The target is the cyanovirin-N domain-containing protein from Hypocreomycetidae, a fungal group; the sequence may be only one domain of it. The family takes its name from a sugar-binding protein of cyanobacteria.

Target sequence: MHFTSITAVVLATLATGTQAWQVTAYNNVGNCKANRQSTYRIISGAGNNEACINFSGGNANTKCTEYLNGGTSNRGCNGGFDVRSMIQEAGNCIVYDSPNCGGRYQDSNGPTNRACASLERYKWGNIKSFKCRGCKNRTPYYEV

The binding site spans several strands and the loops beside them. It is rich in positive charge, with Lys33, Arg36, Lys63 and Arg114, while Glu89 supplies a negative spot. Between these lie Tyr26, Tyr40, Tyr67 and Ile42, along with small residues such as Ala20, Ala34 and Gly70.

The binder is an antibody Fv. H: marks its heavy chain and L: its light chain; residues without a prefix belong to the target. Numbering simply counts along each chain. Structures and outcomes alike are computed from modelled interfaces, not measured, so real binding remains unknown.

Starting binder, the first incumbent: VH: EVQLVESGGGLVQPGGSLRLSCAASGFTIEDSSIHWVRQAPGKGLEWVGLIWPSVGGPIYDPKFQDRATISADNSKNTAYLQMNSLRAEDTAVYYCARDLVHFLAYWGQGTLVTVSS VL: DIQMTQSPSSLSASVGDRVTITCRASRDIDDWLNWYQQKPGKAPKVLIYYADDLEEGVPSRFSGSGSGTDYTLTISSLQPEDFATYYCLQDYDTRLTFGQGTKVEIK

Here is the predicted structure of the unmutated complex.
């Protein structure tokens, strides 16, 4: 803590300027425009959790929920999951065409809110892994 | 099956407050974007705001920013809309709705709030 | 914020008529445009999402088209149950915006 900083006081919680990240990963659509047959996972983590995330079962220090039939039911994230497209709902992310954040990659942040990441438009196949970090909210999407 | 049920409507005097509930079943609101939409008699649909508890929020239409509060109680699977400093033009049916993969797919039946002296 | 201009505000039509309703966004919304039908005393019901995808159970006489800033809802042959108010909604932005609505009345 800087002894001359009042801001540290108020908000020594101000490491809170790094917010949780969240993504929606879609199984059966390449354009993030899911339908009532879609299966998708919502995955989130602390803003400082920049670990590589695979689409296996649980990943340490993340929350994951798998939604079925366009969101009408849900379950825990068990086993592998094919991802054709992904939207970051919060945070800054990179998507990879190989497990363990290997291979070719794309910044998922796009030029607009709700930018859809899809590696198949480059003919790279599915998204196999990703990593994110939190950010201060400077967009209209969600503010913290 | 997914259901949303609004409650807490009724008659309120000008300058008063309302607190509406949106009880959800068949899904977990913590992982969902829950929206409030209102409709004055004979008028169009008007978006009030949203909450997505696991991501963030609430987010409001600017015209409600300074007198509306949207919140959620995840243990009760319920979202809330509080509005203060009510006026006659706040008379409306208030709906809650669930965003399903980027469109409002599930709506409650609405609860009527009447602001009248 | 994104403004949605819907037209006409109302129209009168006969059963069997082709009805066209338009919605213009104040910026490109990349097909994040939905159409809703609302009957008196009822909650809105989604007809079309992503500009042109028909919701399950919606009759095929309903169709959506358009891109960018200009979107259209078409009813190819109006039926008695189609007399209602129709709304477009953009969800490109987190702050959602409805069009003003189009009331379709029996002539």
């Amino acid at each position: 803590m800087h002894f001359t900083s009042i801001t540290a006081v108020v908000l020594a919680t101000l490491a809170t300027g790094t917010q949780a990240w969240q993504v929606t990963a879609y199984n059966n659509v390449g354009n993030c425009k899911a339908n009532r047959q879609s299966t998708y996972r919502i995955i989130s983590g602390a803003g400082n959790n920049e670990a590589c995330i695979n689409f296996s079962g649980g990943n340490a220090n993340t929350k994951c929920t798998e939604y079925l039939n366009g969101g009408t039911s849900n379950r825990g994230c068990n086993g592998g999951f094919d991802v054709r497209s992904m939207i970051q709902e919060a945070g800054n992310c990179i998507v990879y065409d190989s497990p363990n954040c290997g291979g070719r990659y794309q910044d998922s942040n796009g030029p607009t809110n709700r930018a859809c990441a899809s590696l198949e438009r480059y003919k790279w196949g599915n998204i196999k892994s990703f990593k994110c970090r939190g950010c201060k909210n400077r967009t209209p999407y969600y503010e913290v | 099956e997914v259901q949303l049920v609004e409650s807490g409507g009724g008659l309120v005097q000008p300058g008063g407050s309302l607190r509406l509930s949106c009880a959800a079943s068949g899904f977990t609101i913590e992982d969902s974007s829950i929206h409030w939409v209102r409709q004055a008699p004979g008028k169009g649909l008007e978006w009030v705001g949203l909450i997505w508890p696991s991501v963030g929020g609430p987010i409001y239409d600017p015209k409600f920013q300074d007198r509306a509060t949207i919140s959620a109680d995840n243990s009760k699977n319920t979202a809330y809309l509080q509005m203060n400093s009510l006026r006659a033009e706040d008379t409306a049916v208030y709906y809650c709705a669930r965003d399903l993969v980027h469109f409002l797919a599930y709506w409650g039946q609405g609860t009527l709030v009447t602001v009248s002296s | 914020d994104i403004q949605m201009t819907q037209s006409p505000s109302s129209l009168s039509a006969s059963v069997g008529d082709r009805v066209t309703i338009t919605c213009r966004a104040s910026r490109d919304i990349d097909d994040w445009l939905n159409w809703y039908q609302q009957k008196p005393g009822k909650a809105p019901k989604v007809l079309i999402y992503y500009a042109d995808d028909l919701e399950e159970g919606v009759p095929s006489r309903f169709s959506g088209s358009g891109s960018g800033t200009d979107y259209t809802l078409t009813i190819s042959s109006l039926q008695p149950e189609d007399f209602a108010t129709y709304y477009c909604l953009q969800d490109y932005d987190t702050r959602l915006t409805f069009g003003q609505g189009t009331k379709v009345e029996i002539k």

The first candidate carries H:Trp52→Phe. This residue sits in CDR-H2, where the tryptophan lies against Glu89. Which better describes the candidate: a stronger binder than the incumbent, or a weaker one?

Result: A weaker one, by prediction, so the incumbent stays. The model cannot place Phe52 with confidence. Phenylalanine is the smaller aromatic, and may simply cover less of the surface here.

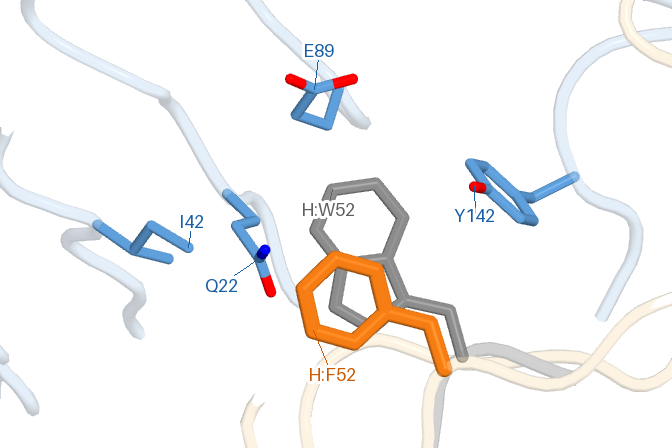
Close-up of H:Trp52→Phe, laid onto the earlier design's pose, with the old side chain in gray, the new one in orange and target residues Gln22, Ile42, Glu89 and Tyr142 in blue. Each close-up shows one of several predicted models, with close polar atoms joined by dashes; some don't hold up in repeat predictions, and the text doesn't count them.

The next candidate combines H:Asp31→Phe + H:Trp52→Phe + L:Thr94→Asp. In CDR-H1, Asp31 forms a salt bridge with Lys63, hydrogen-bonds to Thr65 and Tyr67, and rests on Tyr67. H:Trp52 again covers Glu89. In CDR-L3, Thr94 touches Tyr141 and hydrogen-bonds to its backbone. Should I prioritize this combination when choosing which binders to make?

Result: No, deprioritize it; predicted binding falls, and the incumbent stays. None of the three new side chains is placed with confidence. H:Trp52→Phe is already predicted to weaken binding by itself, so it may contribute, but the shares of the other two cannot be separated.

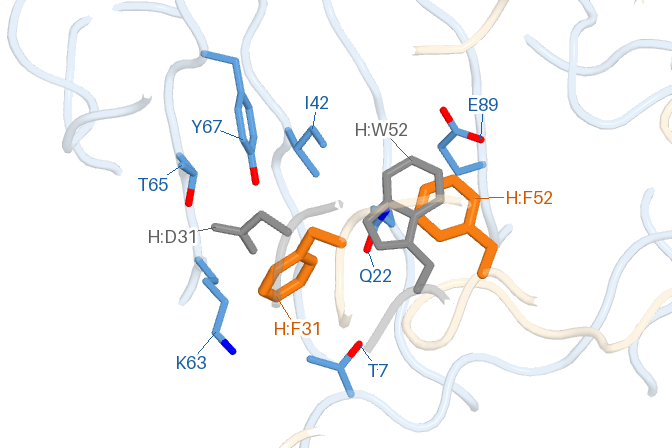
Close-up of H:Asp31→Phe and H:Trp52→Phe, with target residues Gln22, Ile42, Lys63, Thr65, Tyr67 and Glu89 among those drawn.

Now consider H:Asp31→Pro + H:Trp52→Phe + H:Val101→Arg. The incumbent's Asp31 holds Lys63, Thr65 and Tyr67, and its Trp52 covers Glu89. Val101, in CDR-H3, nestles among Tyr26, Ala34 and Tyr40. Would this candidate bind the target less well than the incumbent?

Result: No, it is predicted to bind better, and it becomes the incumbent. The whole pose shifts. Pro31 rests on Thr65 and Tyr67 without the old salt bridge, and Phe52 only grazes Gln22. Arg101 reaches Ala34, Asn35 and Gly70 and hydrogen-bonds to the backbone of Gly70, though it sits near the like-charged Arg36. H:Val55 gains contact with Ala20, while L:Glu55 no longer lies against Arg36. The arginine's new hydrogen bond, which a valine side chain cannot make, probably helps, but the three mutations arrive together and none earns sole credit.

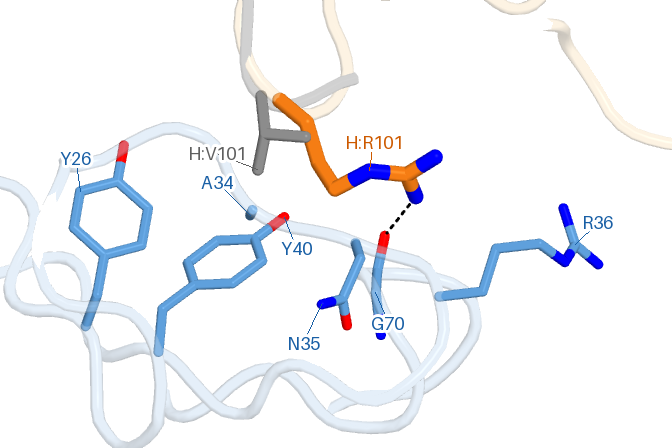
Close-up of H:Val101→Arg, with target residues Tyr26, Ala34, Asn35, Arg36, Tyr40 and Gly70.

The following candidate makes a single change in CDR-H2, H:Val55→Ile. In the incumbent, Val55 sits against Ala20 and Gln22. Which describes it better: a stronger binder than the incumbent, or a weaker one?

Result: A stronger one, by a large predicted margin, so it takes over as the incumbent. Ile55 keeps both neighbors and adds Trp21. Nearby, H:Ser54 trades its hydrogen bond to Gln22 for one from its backbone to Lys63, and L:Glu56 loses its contact with Arg36. As this mutation stands alone, the gain belongs to it; the likely reason is that isoleucine, slightly larger and still nonpolar, fills the patch better.

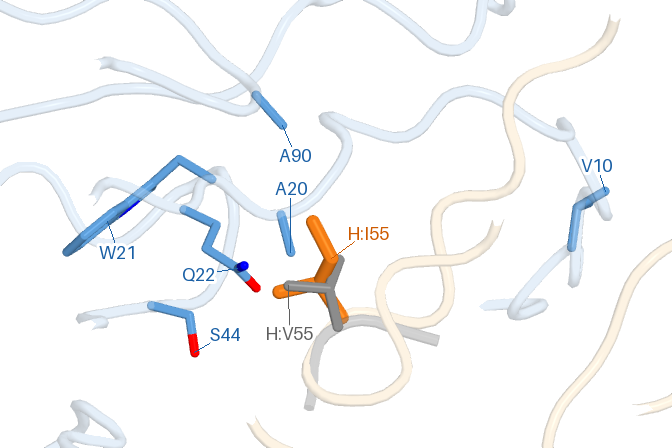
Close-up of H:Val55→Ile, with target residues Val10, Ala20, Trp21, Gln22, Ser44 and Ala90.

Next comes H:Arg101→Lys + L:Asp93→Arg. Arg101 now touches Ala34, Asn35, Tyr40 and Gly70, hydrogen-bonds to the backbone of Gly70 and sits near Arg36. L:Asp93, in CDR-L3, makes only slight contact with Arg114 and Tyr141. Should I prioritize this pair for making?

Result: No, deprioritize it; predicted binding falls a long way, and the incumbent stays. Lys101 keeps only Ala34 and Gly70. L:Arg93 gains contacts with Thr112 and Ala115 and hydrogen bonds to Thr112 and the backbone of Asn113. H:Asp99 gains a salt bridge with Arg114 and L:Arg27 one with Glu143, while H:His102 loses its hydrogen bond to Tyr26. Lysine preserves the positive charge but not arginine's hydrogen bond to Gly70, which may matter more than the gains elsewhere. The pair leaves the blame shared.

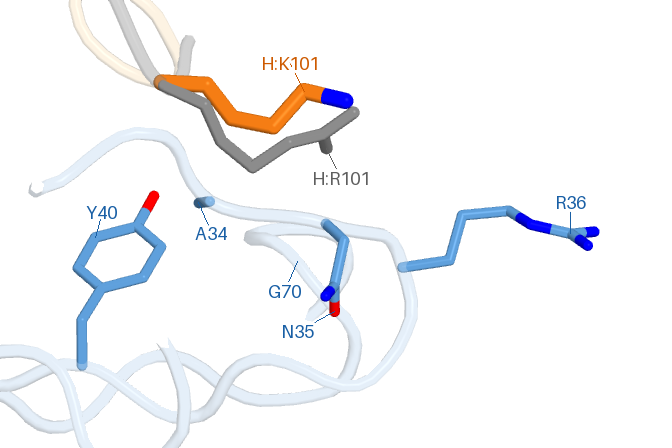
Close-up of H:Arg101→Lys, with target residues Ala34, Asn35, Arg36, Tyr40 and Gly70.

Another candidate pairs H:Pro58→Tyr + L:Leu54→Val. H:Pro58, in CDR-H2, has no lasting contact with the target, and L:Leu54, in CDR-L2, only brushes Arg36. Would this candidate bind less well than the incumbent?

Result: Yes, less well, according to the prediction, and the incumbent stays. Tyr58 also finds no lasting partner, and L:Val54 still only brushes Arg36. The contacts hardly change, so they do not explain the drop.

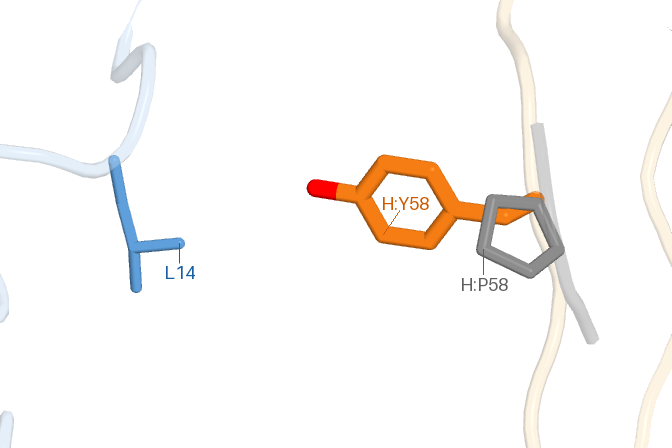
Close-up of H:Pro58→Tyr, with target residue Leu14.

Consider H:Arg101→Tyr + L:Tyr50→Trp + L:Arg95→Asn. H:Arg101 has the Gly70 hydrogen bond and the neighbors already described. L:Tyr50, in CDR-L2, lies over Lys33 and Ala34 and hydrogen-bonds to the backbone of Ala34. L:Arg95, in CDR-L3, has no steady partner. Is this a stronger binder than the incumbent, or a weaker one?

Result: A much weaker one, the model predicts, so the incumbent stays. None of the three replacements is placed with confidence. Tyrosine lacks arginine's charge and may not serve in its place, but the mutations cannot be told apart.

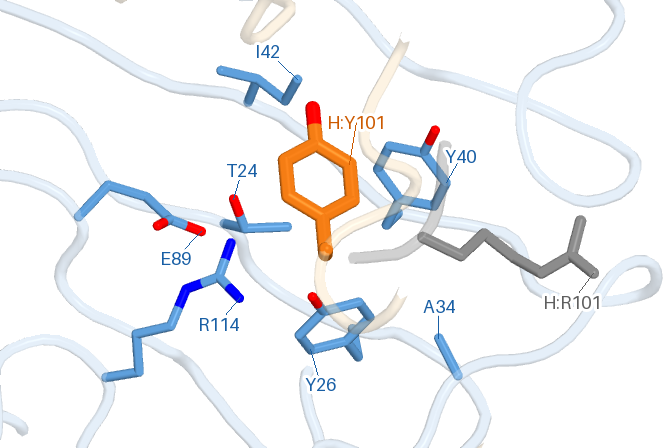
Close-up of H:Arg101→Tyr, with target residues Tyr26, Ala34, Tyr40, Ile42, Glu89 and Arg114 among those drawn.

The next pair is H:Ser33→Thr + H:Pro53→Thr, in CDR-H1 and CDR-H2. Neither old residue has a steady contact with the target. Should I prioritize it when choosing which binders to make?

Result: Yes, prioritize it; binding is predicted to rise, and this candidate becomes the incumbent. Neither threonine touches the target steadily. The one reported gain is at H:Pro31, which now also meets Ile42. That extra nonpolar contact may help, but the contacts do not show how the threonines bring it about, or which of them matters.

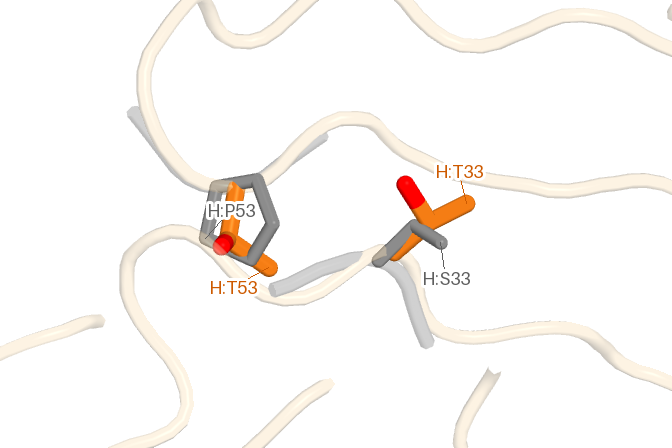
Close-up of H:Ser33→Thr and H:Pro53→Thr, with no target residue close enough to be drawn.

Now take H:Pro31→Gln + H:Ser54→Pro + H:Asp99→Pro. Pro31 rests on Ile42, Thr65 and Tyr67. The backbone of Ser54 hydrogen-bonds to Lys63. Asp99, in CDR-H3, forms a salt bridge with Arg114. Would this candidate bind less well than the incumbent?

Result: Yes, far less well by prediction, and the incumbent stays. The model has no confidence in where any of the new side chains sits. Proline carries no charge, so the salt bridge with Arg114 cannot survive at position 99, a probable part of the loss. The other two mutations may share in it.

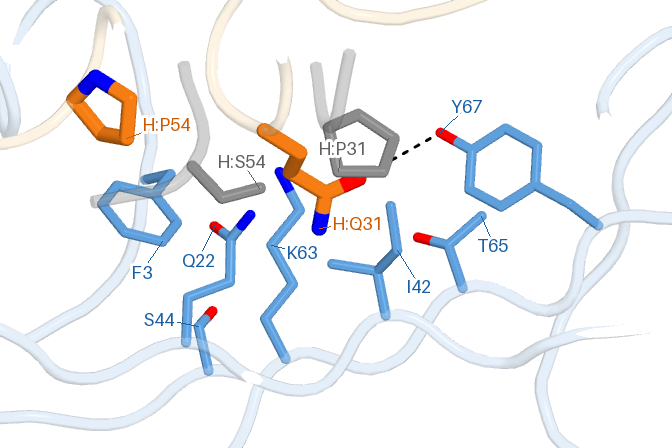
Close-up of H:Pro31→Gln and H:Ser54→Pro, with target residues Gln22, Ile42, Ser44, Lys63, Thr65 and Tyr67 among those drawn.

The candidate after that carries H:Arg101→Val + L:Tyr49→Trp, returning position 101 to its starting residue. Arg101 touches Ala34, Tyr40 and Gly70 and keeps its hydrogen bond to the backbone of Gly70, with Arg36 close by. L:Tyr49, a framework residue, just reaches Arg36. Which is it: a stronger binder than the incumbent, or a weaker one?

Result: A far weaker one, as modelled, so the incumbent stays. Neither new side chain is confidently placed. Valine's side chain cannot form the hydrogen bond to Gly70, which plausibly hurts, though L:Trp49 may also play a part.

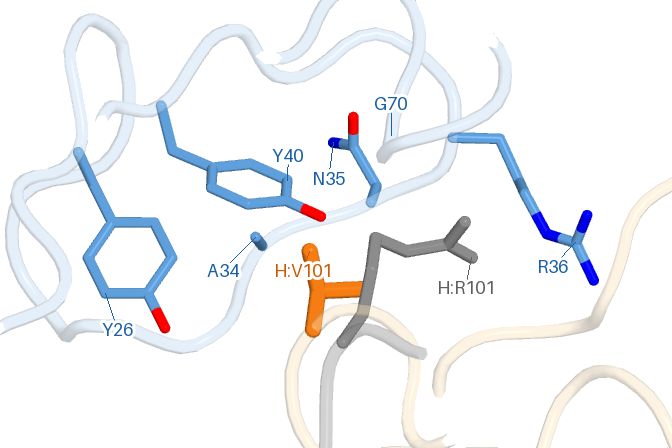
Close-up of H:Arg101→Val, with target residues Tyr26, Ala34, Asn35, Arg36, Tyr40 and Gly70.

Next is H:Arg101→Asp + L:Tyr92→Trp + L:Thr94→Tyr. H:Arg101 has the same contacts as before. L:Tyr92 lies against Thr112, and L:Thr94 now only skims Asn113 and Arg114. Should I prioritize this combination?

Result: No, deprioritize it; predicted binding falls sharply, and the incumbent stays. Asp101 touches Tyr26 and Ala34, hydrogen-bonding to Tyr26 and to the backbone of Ala34. L:Trp92 stays on Thr112, L:Tyr94 touches Glu89 and hydrogen-bonds to its backbone, and H:Arg98 hydrogen-bonds to the backbone of Gly71. Lost are H:His102's hydrogen bond to Tyr26 and L:Asp30's salt bridge with Lys33. New contacts evidently do not guarantee a gain: Asp101 puts a negative charge near Glu89, and that repulsion may be one cost among several.

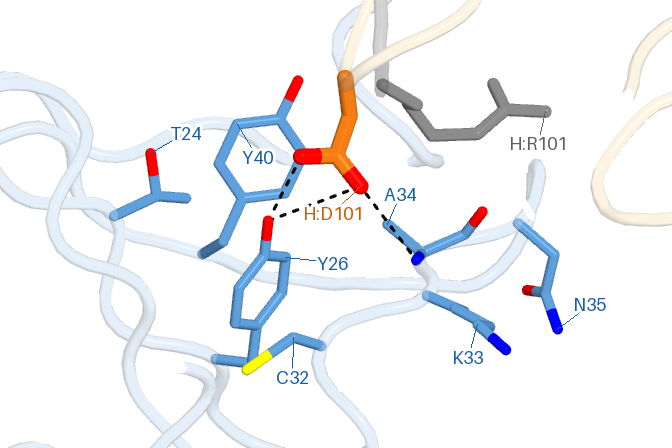
Close-up of H:Arg101→Asp, with target residues Tyr26, Cys32, Lys33, Ala34, Asn35 and Tyr40 among those drawn.

Another candidate, H:Pro31→Asp + H:Ile55→Val, restores the starting residues at both positions. Pro31 rests on Ile42, Thr65 and Tyr67, and Ile55 on Ala20. Would it bind the target less well than the incumbent?

Result: Yes, far less well, the prediction says, and the incumbent stays. Asp31 regains a salt bridge with Lys63 and a hydrogen bond to Thr65, and Val55 still touches Ala20, but H:Ser54 loses its backbone hydrogen bond to Lys63. The new polar contacts apparently do not repay the nonpolar contact given up, though the two mutations' shares stay unresolved.

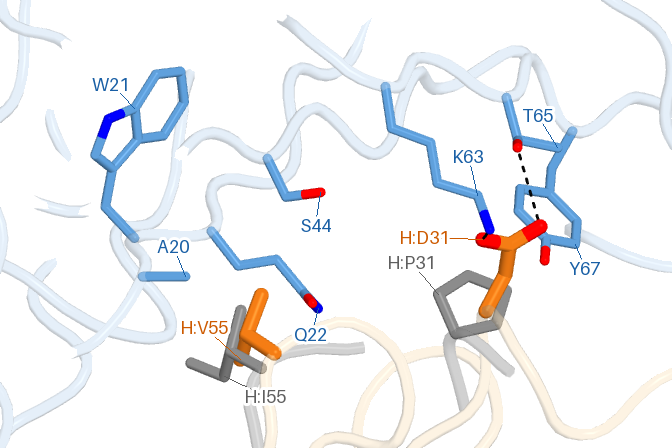
Close-up of H:Pro31→Asp and H:Ile55→Val, with target residues Ala20, Gln22, Ser44, Lys63, Thr65 and Tyr67 among those drawn.

Consider H:Phe52→Met + L:Arg27→Lys. Phe52 now lies against Glu89, while L:Arg27, in CDR-L1, barely meets Pro111. Is this candidate a stronger binder than the incumbent, or a weaker one?

Result: Neither; the two are predicted to bind about equally, and the incumbent stays. Met52 reaches Gln22, Glu89 and Ala90, while L:Lys27 has no lasting contact. H:Ile55 gains Gln22, and H:Arg101 gains a hydrogen bond to the backbone of Ala34 and moves out of Arg36's reach, but H:His102 loses its hydrogen bond to Tyr26. Gains and losses may roughly cancel; methionine, like phenylalanine, offers a sizeable nonpolar side chain.

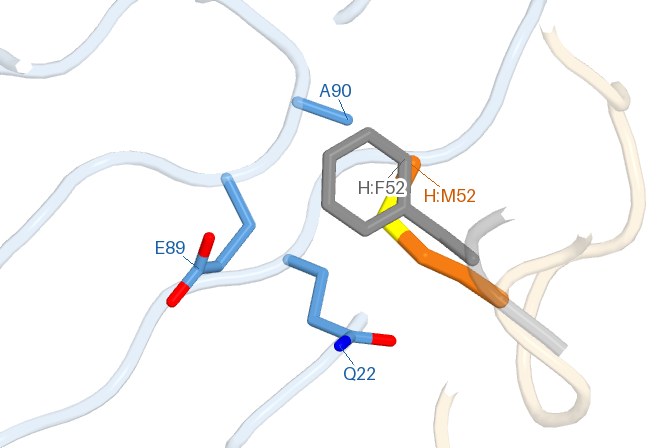
Close-up of H:Phe52→Met, with target residues Gln22, Glu89 and Ala90.

Then there is H:Pro31→Ile + H:Phe52→Glu. Pro31 rests on Ile42, Thr65 and Tyr67, and Phe52 on Glu89. Should I prioritize this pair when choosing which binders to make?

Result: No, deprioritize it; binding is predicted to fall steeply, and the incumbent stays. Neither new side chain is confidently placed. A glutamate at position 52 would bring negative charge toward Glu89, a likely handicap, but the part played by Ile31 is unknown.

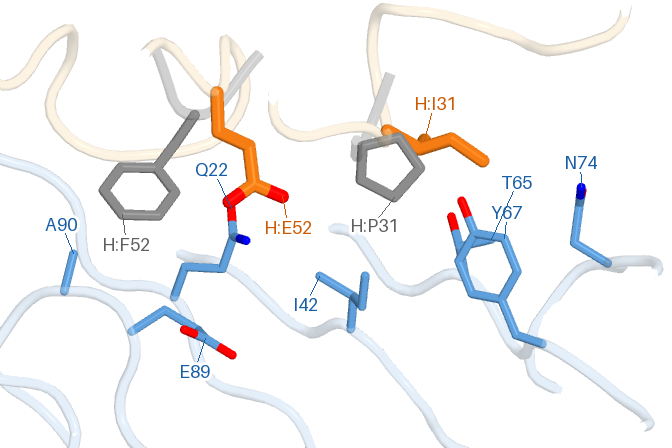
Close-up of H:Pro31→Ile and H:Phe52→Glu, laid onto the earlier design's pose, with target residues Gln22, Ile42, Thr65, Tyr67, Glu89 and Ala90 among those drawn.

The overall best is therefore the candidate that brought in H:Ser33→Thr + H:Pro53→Thr, on top of H:Asp31→Pro, H:Trp52→Phe, H:Val55→Ile and H:Val101→Arg. It is predicted to bind far better than the starting design.

Final binder: VH: EVQLVESGGGLVQPGGSLRLSCAASGFTIEPSTIHWVRQAPGKGLEWVGLIFTSIGGPIYDPKFQDRATISADNSKNTAYLQMNSLRAEDTAVYYCARDLRHFLAYWGQGTLVTVSS VL: DIQMTQSPSSLSASVGDRVTITCRASRDIDDWLNWYQQKPGKAPKVLIYYADDLEEGVPSRFSGSGSGTDYTLTISSLQPEDFATYYCLQDYDTRLTFGQGTKVEIK

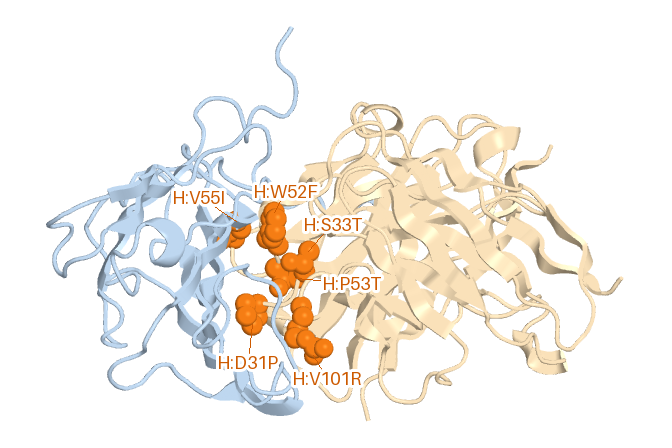
The whole final complex, with the target in pale blue, the binder in pale orange and the side chains that differ from the start as orange spheres.

What does this target want from a binder? The clearest lesson is at H:55, where the predictions favor isoleucine over valine beside Ala20; that change was tested alone. At H:101 they favor arginine, which reaches Gly70's backbone; lysine, tyrosine, valine and aspartate all fare much worse there, though always alongside other mutations. At H:31 they favor proline against Ile42, Thr65 and Tyr67 over glutamine, aspartate or isoleucine, again only in combinations.

H:52 depends on its surroundings: tryptophan beats phenylalanine in the starting design, yet phenylalanine serves in the best one, and methionine looks equivalent. Glutamate, facing Glu89, is best avoided. Acidic residues do suit the positive patches, with H:Glu30 meeting Lys63, H:Asp99 meeting Arg114 and L:Asp30 meeting Lys33. Of these, only H:Asp99 was changed, in a combination that fell badly.

Threonines at H:33 and H:53 are favored as a pair, for reasons the contacts leave open. On the light chain, no candidate with a mutation is predicted to improve binding, so the predictions favor keeping L:Tyr50 over Lys33 and Ala34, and L:Tyr92 against Thr112.